Designing a minibinder against Endonuclease I

The target is Endonuclease I from a Paracoccaceae bacterium.

Target sequence: MLEYTIEHKYHPDFIKIINNKVIYLEAKGRFWDYPEYSKYIWIRKVLPEECELVFLFSDPYAPMPAAKKRKDGTKRSHAEWAKKNNFRWFSRDNLPDSWKDATD

Starting binder sequence: SMSRAEIDSDLRMLGRNLVVIGQDIAEFIRLLVDKGEESAIDQIEDALDEQEATVDDVEDLLRALKQ

Here is the predicted structure of the unmutated complex.
């Protein structure tokens, strides 16, 4: 059996060093589809321990693409997806002031 | 209503999406079975939900083509 890989490269929108941790801050409006948002699960698996990927959502309570309606009539939001998958996230309204110096 | 060109474009996109979903399900199953990564259960369930929604969309478009 032969193993082979296809390399993909990831470039975050912003990089910040906070409390000796490297933060890769990814600014997102809304995910387009499953392939787009699922790639971040795989990116996180290859990040070094001292690095963390954090989302900056402009619309954190928007439904995920193709979200199924749950029994209570709601659809899973971007924020809920991030929390379930152990990604920290912020909106522009709650981004810590110390992080704002890293934004363009 | 959708034009035929829009239906064709959507079918191509949904087909590509199904390939990625299937690849992820297979890899998460490997992580669960071979490495004991129990967090993969939630990922498999999420991918299966996306697959079901994608299948439903394809079926709707195929019905439109049959009319």

All structures and effects on binding described here are computed, and none has been tested by experiment.

The first variant, p.Asp49Leu + p.Ala53Phe, is predicted to destabilize the complex. In the binder's second helix, Asp49 forms a salt bridge with target Lys68, and Ala53 grazes target Ala66. The variant has no reliable docked structure. Losing the charge or adding a bulky ring could each be responsible. The starting design remains the reference, the best design so far, against which each variant is compared.

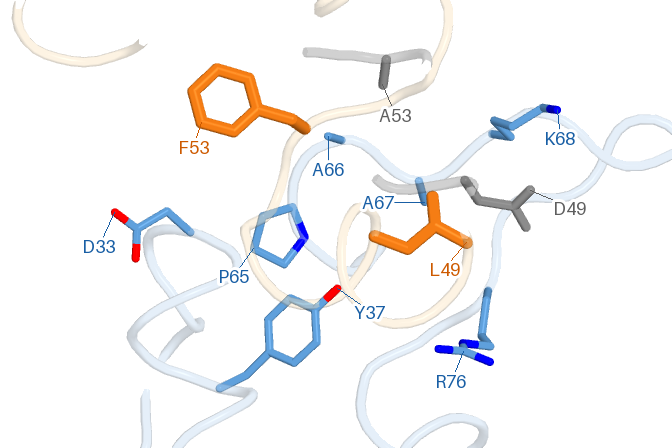
p.Asp49Leu + p.Ala53Phe laid onto the reference pose near target Ala66, Lys68 and Arg76, with old side chains gray, new ones orange and target residues blue. In every panel, a dashed line is a polar contact in that particular model; only those that persist from model to model count as bonds in the text.

Predicted affinity for p.Phe28Tyr stays about the same. Phe28, in the binder's first helix, rests against target Ile41 and Trp42. Tyrosine keeps only the Trp42 contact, and binder Asp24 loses its hydrogen bond to target Ser38. Either aromatic ring seems adequate beside the tryptophan, and the reference keeps phenylalanine.

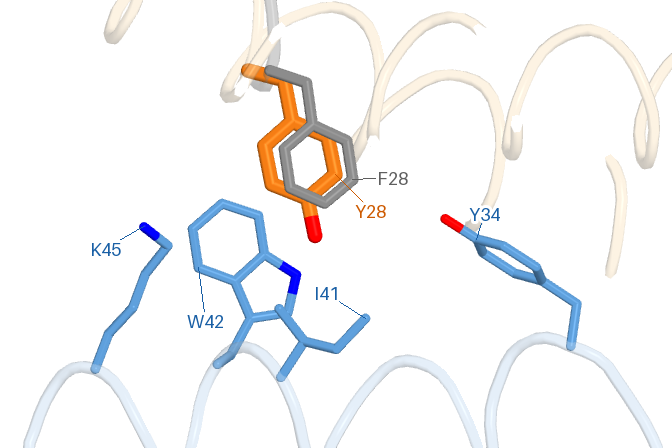
p.Phe28Tyr with target Ile41 and Trp42.

In silico, p.Asp24Asn + p.Glu50Phe should barely alter affinity. In the first helix, asparagine preserves the aspartate's hydrogen bonds to target Tyr34, Ser38 and Trp42. In the second, Glu50 lies against target Tyr34 and hydrogen bonds to Tyr37, while phenylalanine gives up that bond and touches both tyrosines, Ala66 and Ala67. The wider nonpolar contact may offset the lost bond. Neither mutation is kept.

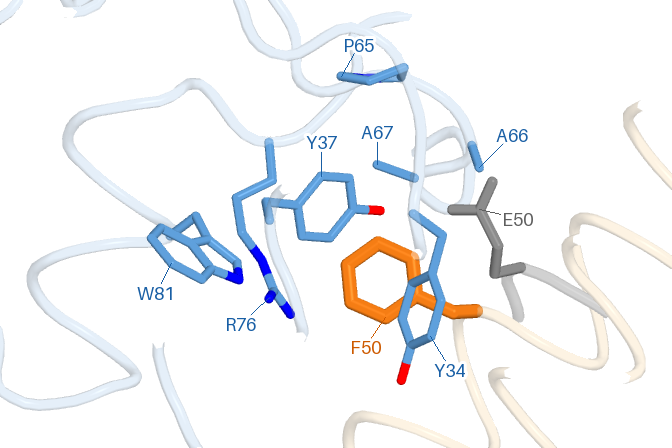
p.Glu50Phe with target Tyr34, Tyr37, Ala66 and Ala67.

Modeled binding after p.Asp24Thr is worse than that of the reference, and the binder's position becomes uncertain. Threonine is polar, but it branches close to the backbone and has less reach than aspartate or asparagine. It probably cannot reproduce their hydrogen bonds to target Tyr34, Ser38 and Trp42. Asp24 stays.

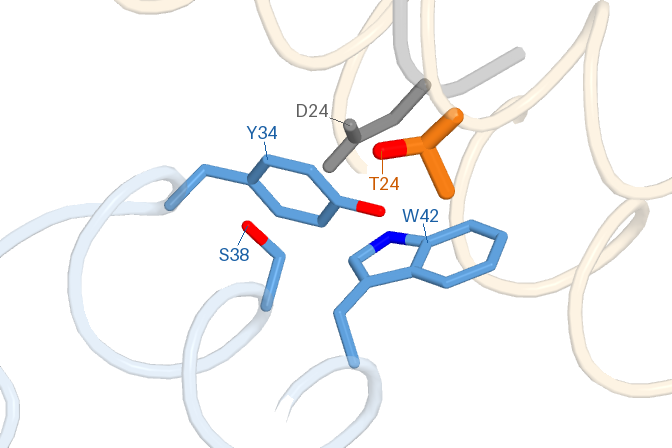
p.Asp24Thr with target Tyr34, Ser38 and Trp42.

For p.Phe28Tyr + p.Glu37Arg, the computed consequence is a loss of affinity. Glu37, in the loop between the binder's helices, forms a salt bridge with target Lys45, and the variant cannot be placed with confidence. Since Tyr28 alone makes little difference, suspicion falls on the arginine, which would set one positive charge against another. The reference is unchanged.

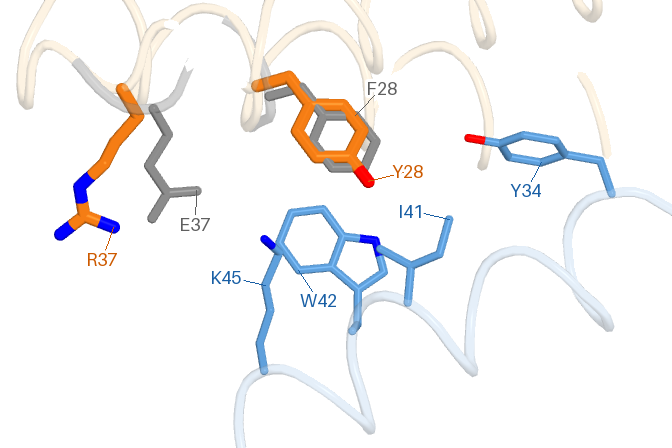
p.Phe28Tyr + p.Glu37Arg with target Ile41, Trp42 and Lys45.

The pair p.Asp49Glu + p.Ala53Gly leaves the design a stronger binder in the prediction. The contacts do not readily explain why. Glu49 only brushes target Lys68 and Arg76, without the earlier salt bridge, and Gly53 just reaches Lys68. Binder Asn17 shifts from target Pro35 to Tyr34, and binder Gln43 loses its hydrogen bond to target Asn85. Removing the methyl group at 53 may ease a close approach, but the two effects cannot be separated. Both mutations enter the reference.

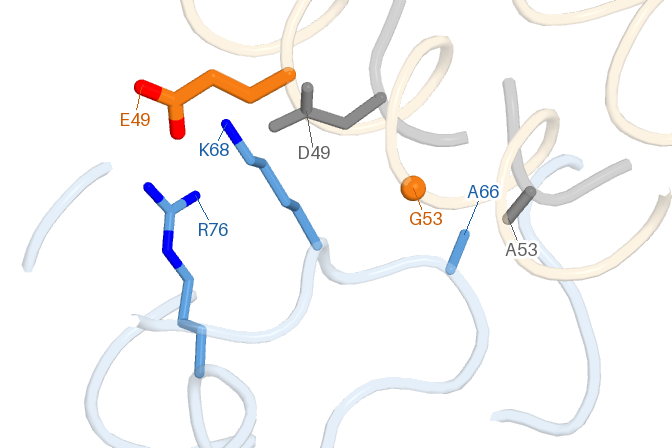
p.Asp49Glu + p.Ala53Gly with target Ala66, Lys68 and Arg76.

Next, p.Glu37Asp + p.Glu49Leu is predicted to destabilize the complex severely, leaving no dependable binding mode. The shorter acid in the binder's loop may struggle to reach target Lys45, while leucine removes a negative charge near target Lys68 and Arg76. Leu49 has now appeared in two losing variants, though never alone. Both glutamates stay.

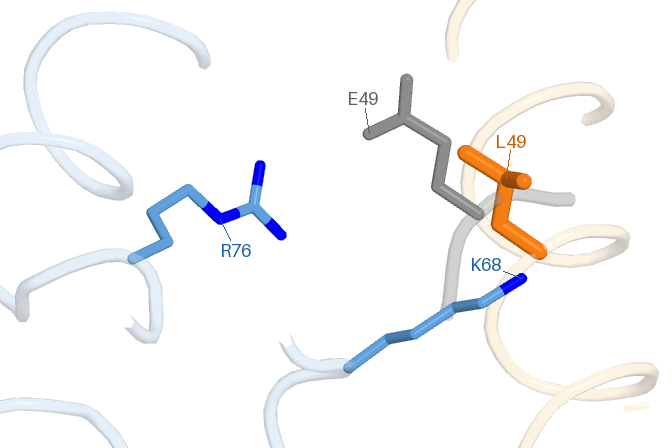
p.Glu49Leu with target Lys68 and Arg76.

Expected affinity for p.Asp24Ile + p.Glu49Asp goes down sharply, and the model cannot settle on a placement. Isoleucine's side chain cannot make the hydrogen bonds that Asp24 offers around target Tyr34 and Trp42, and it branches as threonine does. That makes it the likelier cause, since the starting design docks with Asp49, although the reversion may contribute. The pair is dropped.

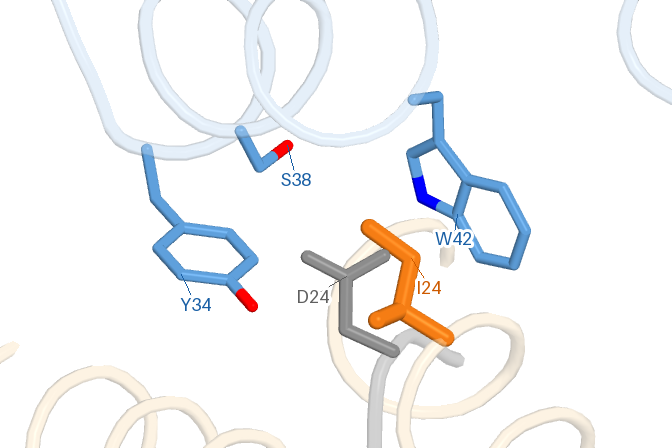
p.Asp24Ile with target Tyr34, Ser38 and Trp42.

By calculation, p.Val20Thr + p.Glu52Asp should leave affinity roughly where it is. In the first helix, threonine has much the same shape as valine and keeps its contacts with target Tyr34 and Pro35. In the second, Asp52 still touches target Lys68 but lacks the glutamate's salt bridge, so that bridge appears dispensable here. The reference keeps Val20 and Glu52.

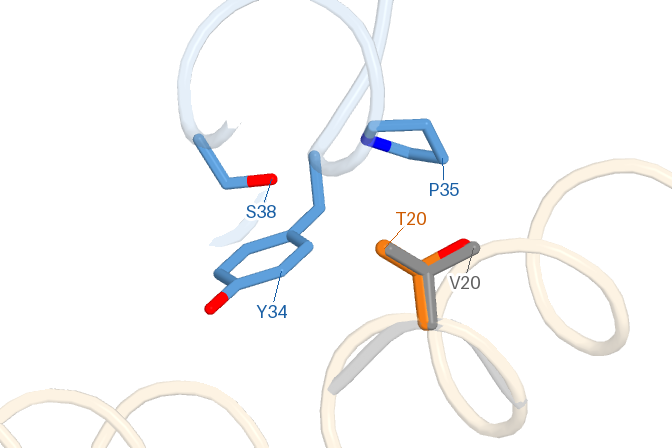
p.Val20Thr with target Tyr34, Pro35 and Ser38.

Predicted binding after p.Lys66Arg is on par with that of the reference. This position lies at the end of the binder's second helix, where neither side chain makes lasting contact with the target. Exchanging one positive residue for another there has little to act on, and lysine stays.

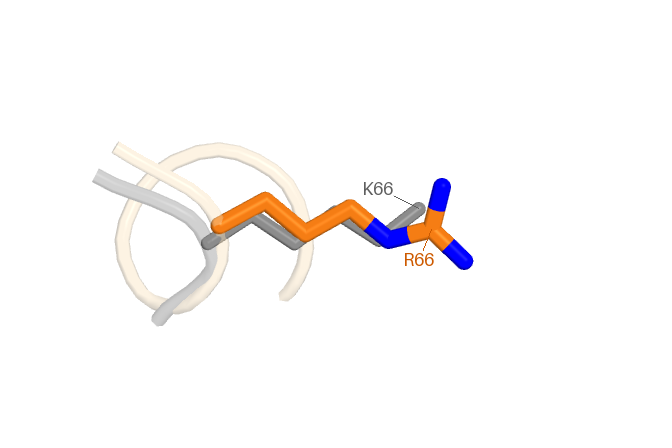
p.Lys66Arg, with no target residue close enough to be drawn.

With p.Met13Arg + p.Ala47Asn comes a gain in computed affinity. Met13, in the first helix, has no persistent contact, whereas arginine forms a salt bridge with target Asp33. In the second helix, Ala47 hardly reaches target Tyr34, whereas asparagine hydrogen bonds to it. Binder Asn17 also bonds to target Asp33 and binder Gln43 regains its bond to target Asn85, although binder Asp24 loses its bond to target Ser38. Both new side chains find a suitable polar partner, so either or both may account for the gain. They join the reference together.

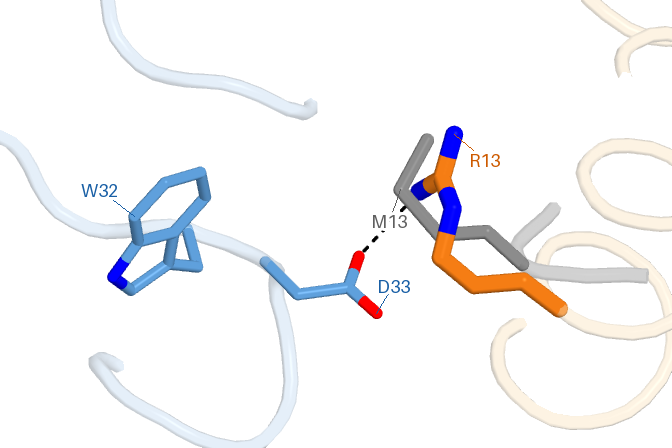
p.Met13Arg with target Trp32 and Asp33.

The combination p.Asp42Leu + p.Gly53Val leaves the design a far weaker binder in the model, with no trustworthy pose. Both positions are in the second helix, Asp42 at the edge of target Lys84 and Gly53 skimming the target loop from Ala66 to Lys68. Valine may crowd that loop, as phenylalanine may have done earlier, but leucine also removes an acid near a lysine. Neither is carried forward.

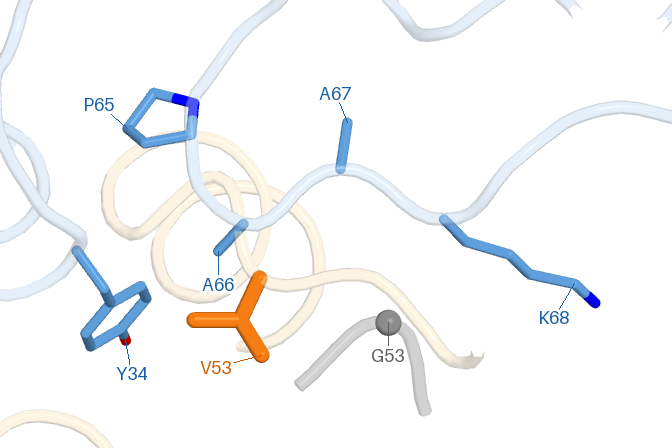
p.Gly53Val laid onto the reference pose beside target Ala66, Ala67 and Lys68.

The variant p.Ile21Met + p.Glu50Arg is expected to destabilize the complex greatly, and it yields no convincing docked arrangement. In the reference, binder Ile21 and Glu50 both lean on target Tyr34 from opposite helices, and Glu50 hydrogen bonds to target Tyr37. Methionine could disturb that fit, and arginine would bring a positive charge near target Arg76. This pair cannot tell the two explanations apart, and the reference stands.

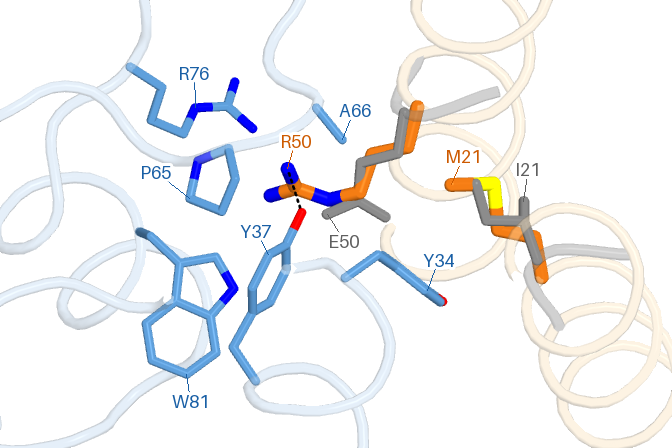
p.Glu50Arg + p.Ile21Met with target Tyr34, Tyr37 and Arg76.

Predicted affinity for p.Leu14Ala goes up. Neither leucine nor alanine at this first-helix position keeps up any contact with the target, but the neighbors rearrange. Binder Arg13 trades its salt bridge with target Asp33 for a hydrogen bond to the backbone of target Trp32, and binder Arg16 takes over the bridge. Binder Asn17 leaves target Asp33 and Pro35 and bonds to the backbone of target Tyr34. The smaller side chain may let this stretch of helix settle differently against the target. Ala14 becomes part of the reference.

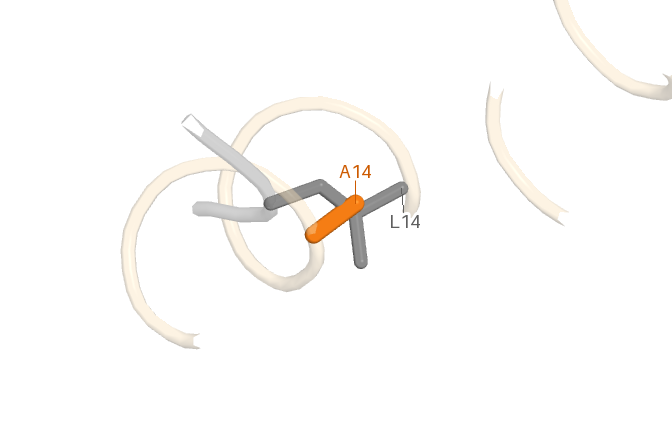
p.Leu14Ala, with no target residue near enough to be shown.

In silico, p.Glu50Lys should lower affinity a great deal. Lysine still touches target Tyr34 and Tyr37, but it loses the hydrogen bond to Tyr37 and the contact with Ala66, and its charge sits close to target Arg76. The bridge from binder Arg16 to target Asp33 also disappears. Phenylalanine lacks the Tyr37 bond too and is tolerated alongside Asn24, so repulsion is the more plausible explanation, and it fits the Arg50 result as well. Glu50 stays.

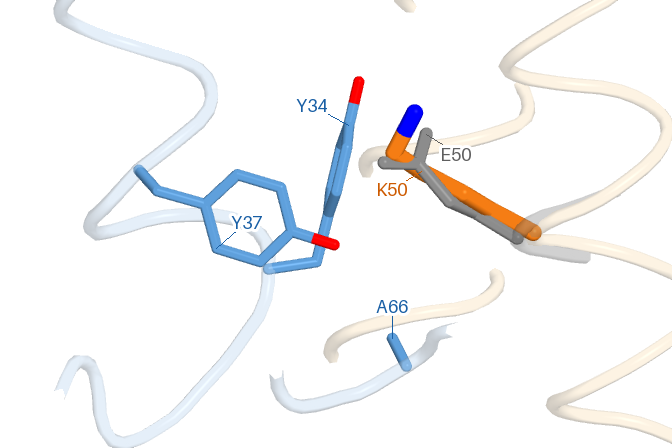
p.Glu50Lys with target Tyr34, Tyr37 and Ala66.

Modeled binding after p.Asp24Asn + p.Glu52Arg is worse than that of the reference. Asn24 keeps the hydrogen bonds to target Tyr34 and Trp42 and adds one to Ser38, though it no longer rests against Tyr34. Arg52 touches target Lys68 without a salt bridge, and binder Arg13 loses its bond to the backbone of target Trp32. Asn24 and the bridgeless Asp52 each appear in earlier variants that hold level, which suggests that the positive charge beside Lys68 is the problem, although no variant isolates it. The pair is not kept.

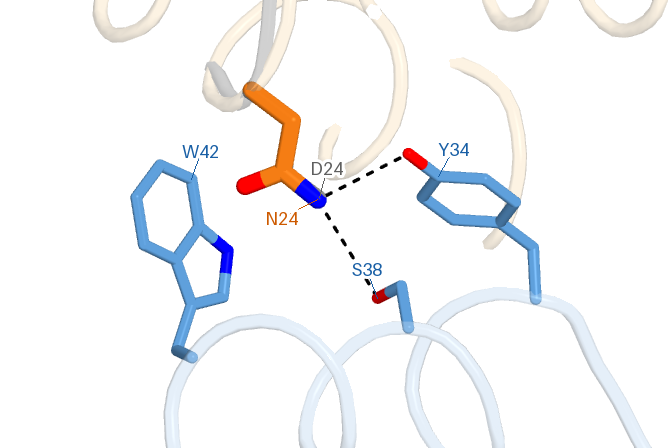
p.Asp24Asn with target Tyr34, Ser38 and Trp42.

The best design overall carries p.Met13Arg + p.Leu14Ala + p.Ala47Asn + p.Asp49Glu + p.Ala53Gly. It is predicted to bind far better than the starting design, and its interface is modeled with confidence.

Final binder sequence: SMSRAEIDSDLRRAGRNLVVIGQDIAEFIRLLVDKGEESAIDQIEDNLEEQEGTVDDVEDLLRALKQ

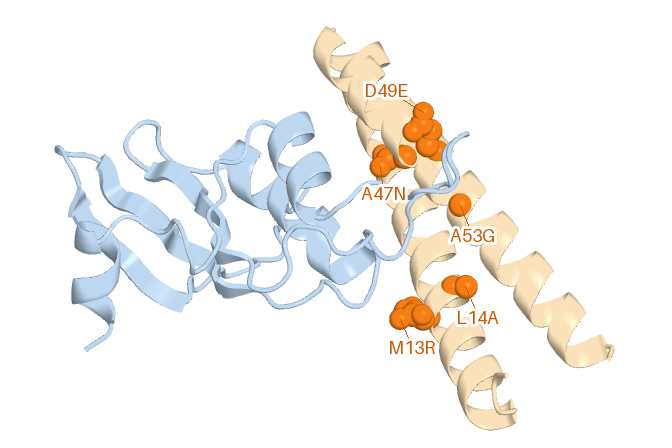
The whole final complex, with the target pale blue, the binder pale orange and the side chains that differ from the start as orange spheres.

The predictions favor a binder that surrounds the target's Tyr34 and Trp42. Binder Val20 and Ile21 supply compact side chains against Tyr34, with threonine tolerated at 20, and Asn47 adds a hydrogen bond. Binder Glu27, Phe28 and Leu31 cover Trp42, with either phenylalanine or tyrosine serving at 28. Between them, binder position 24 appears to need aspartate or asparagine to bond to both target residues, and threonine and isoleucine are best avoided.

Around target Trp32 and Asp33, the models favor arginines at binder positions 13 and 16, Asn17 reaching the target's backbone, and alanine over leucine at 14. Elsewhere the target presents positive charges, and the binder answers with acids: Glu37 for target Lys45, Asp46 for Arg76 and Lys84, Glu49 and Glu52 for Lys68, and Asp57 for Lys75. Binder position 50 suits glutamate, or perhaps an aromatic ring, against target Tyr34 and Tyr37, and position 53 seems best kept very small. The predictions argue most clearly against a positive charge at binder position 50 and, on the evidence of paired mutations only, against arginine at 37 or 52, leucine at 49 and bulk at 53.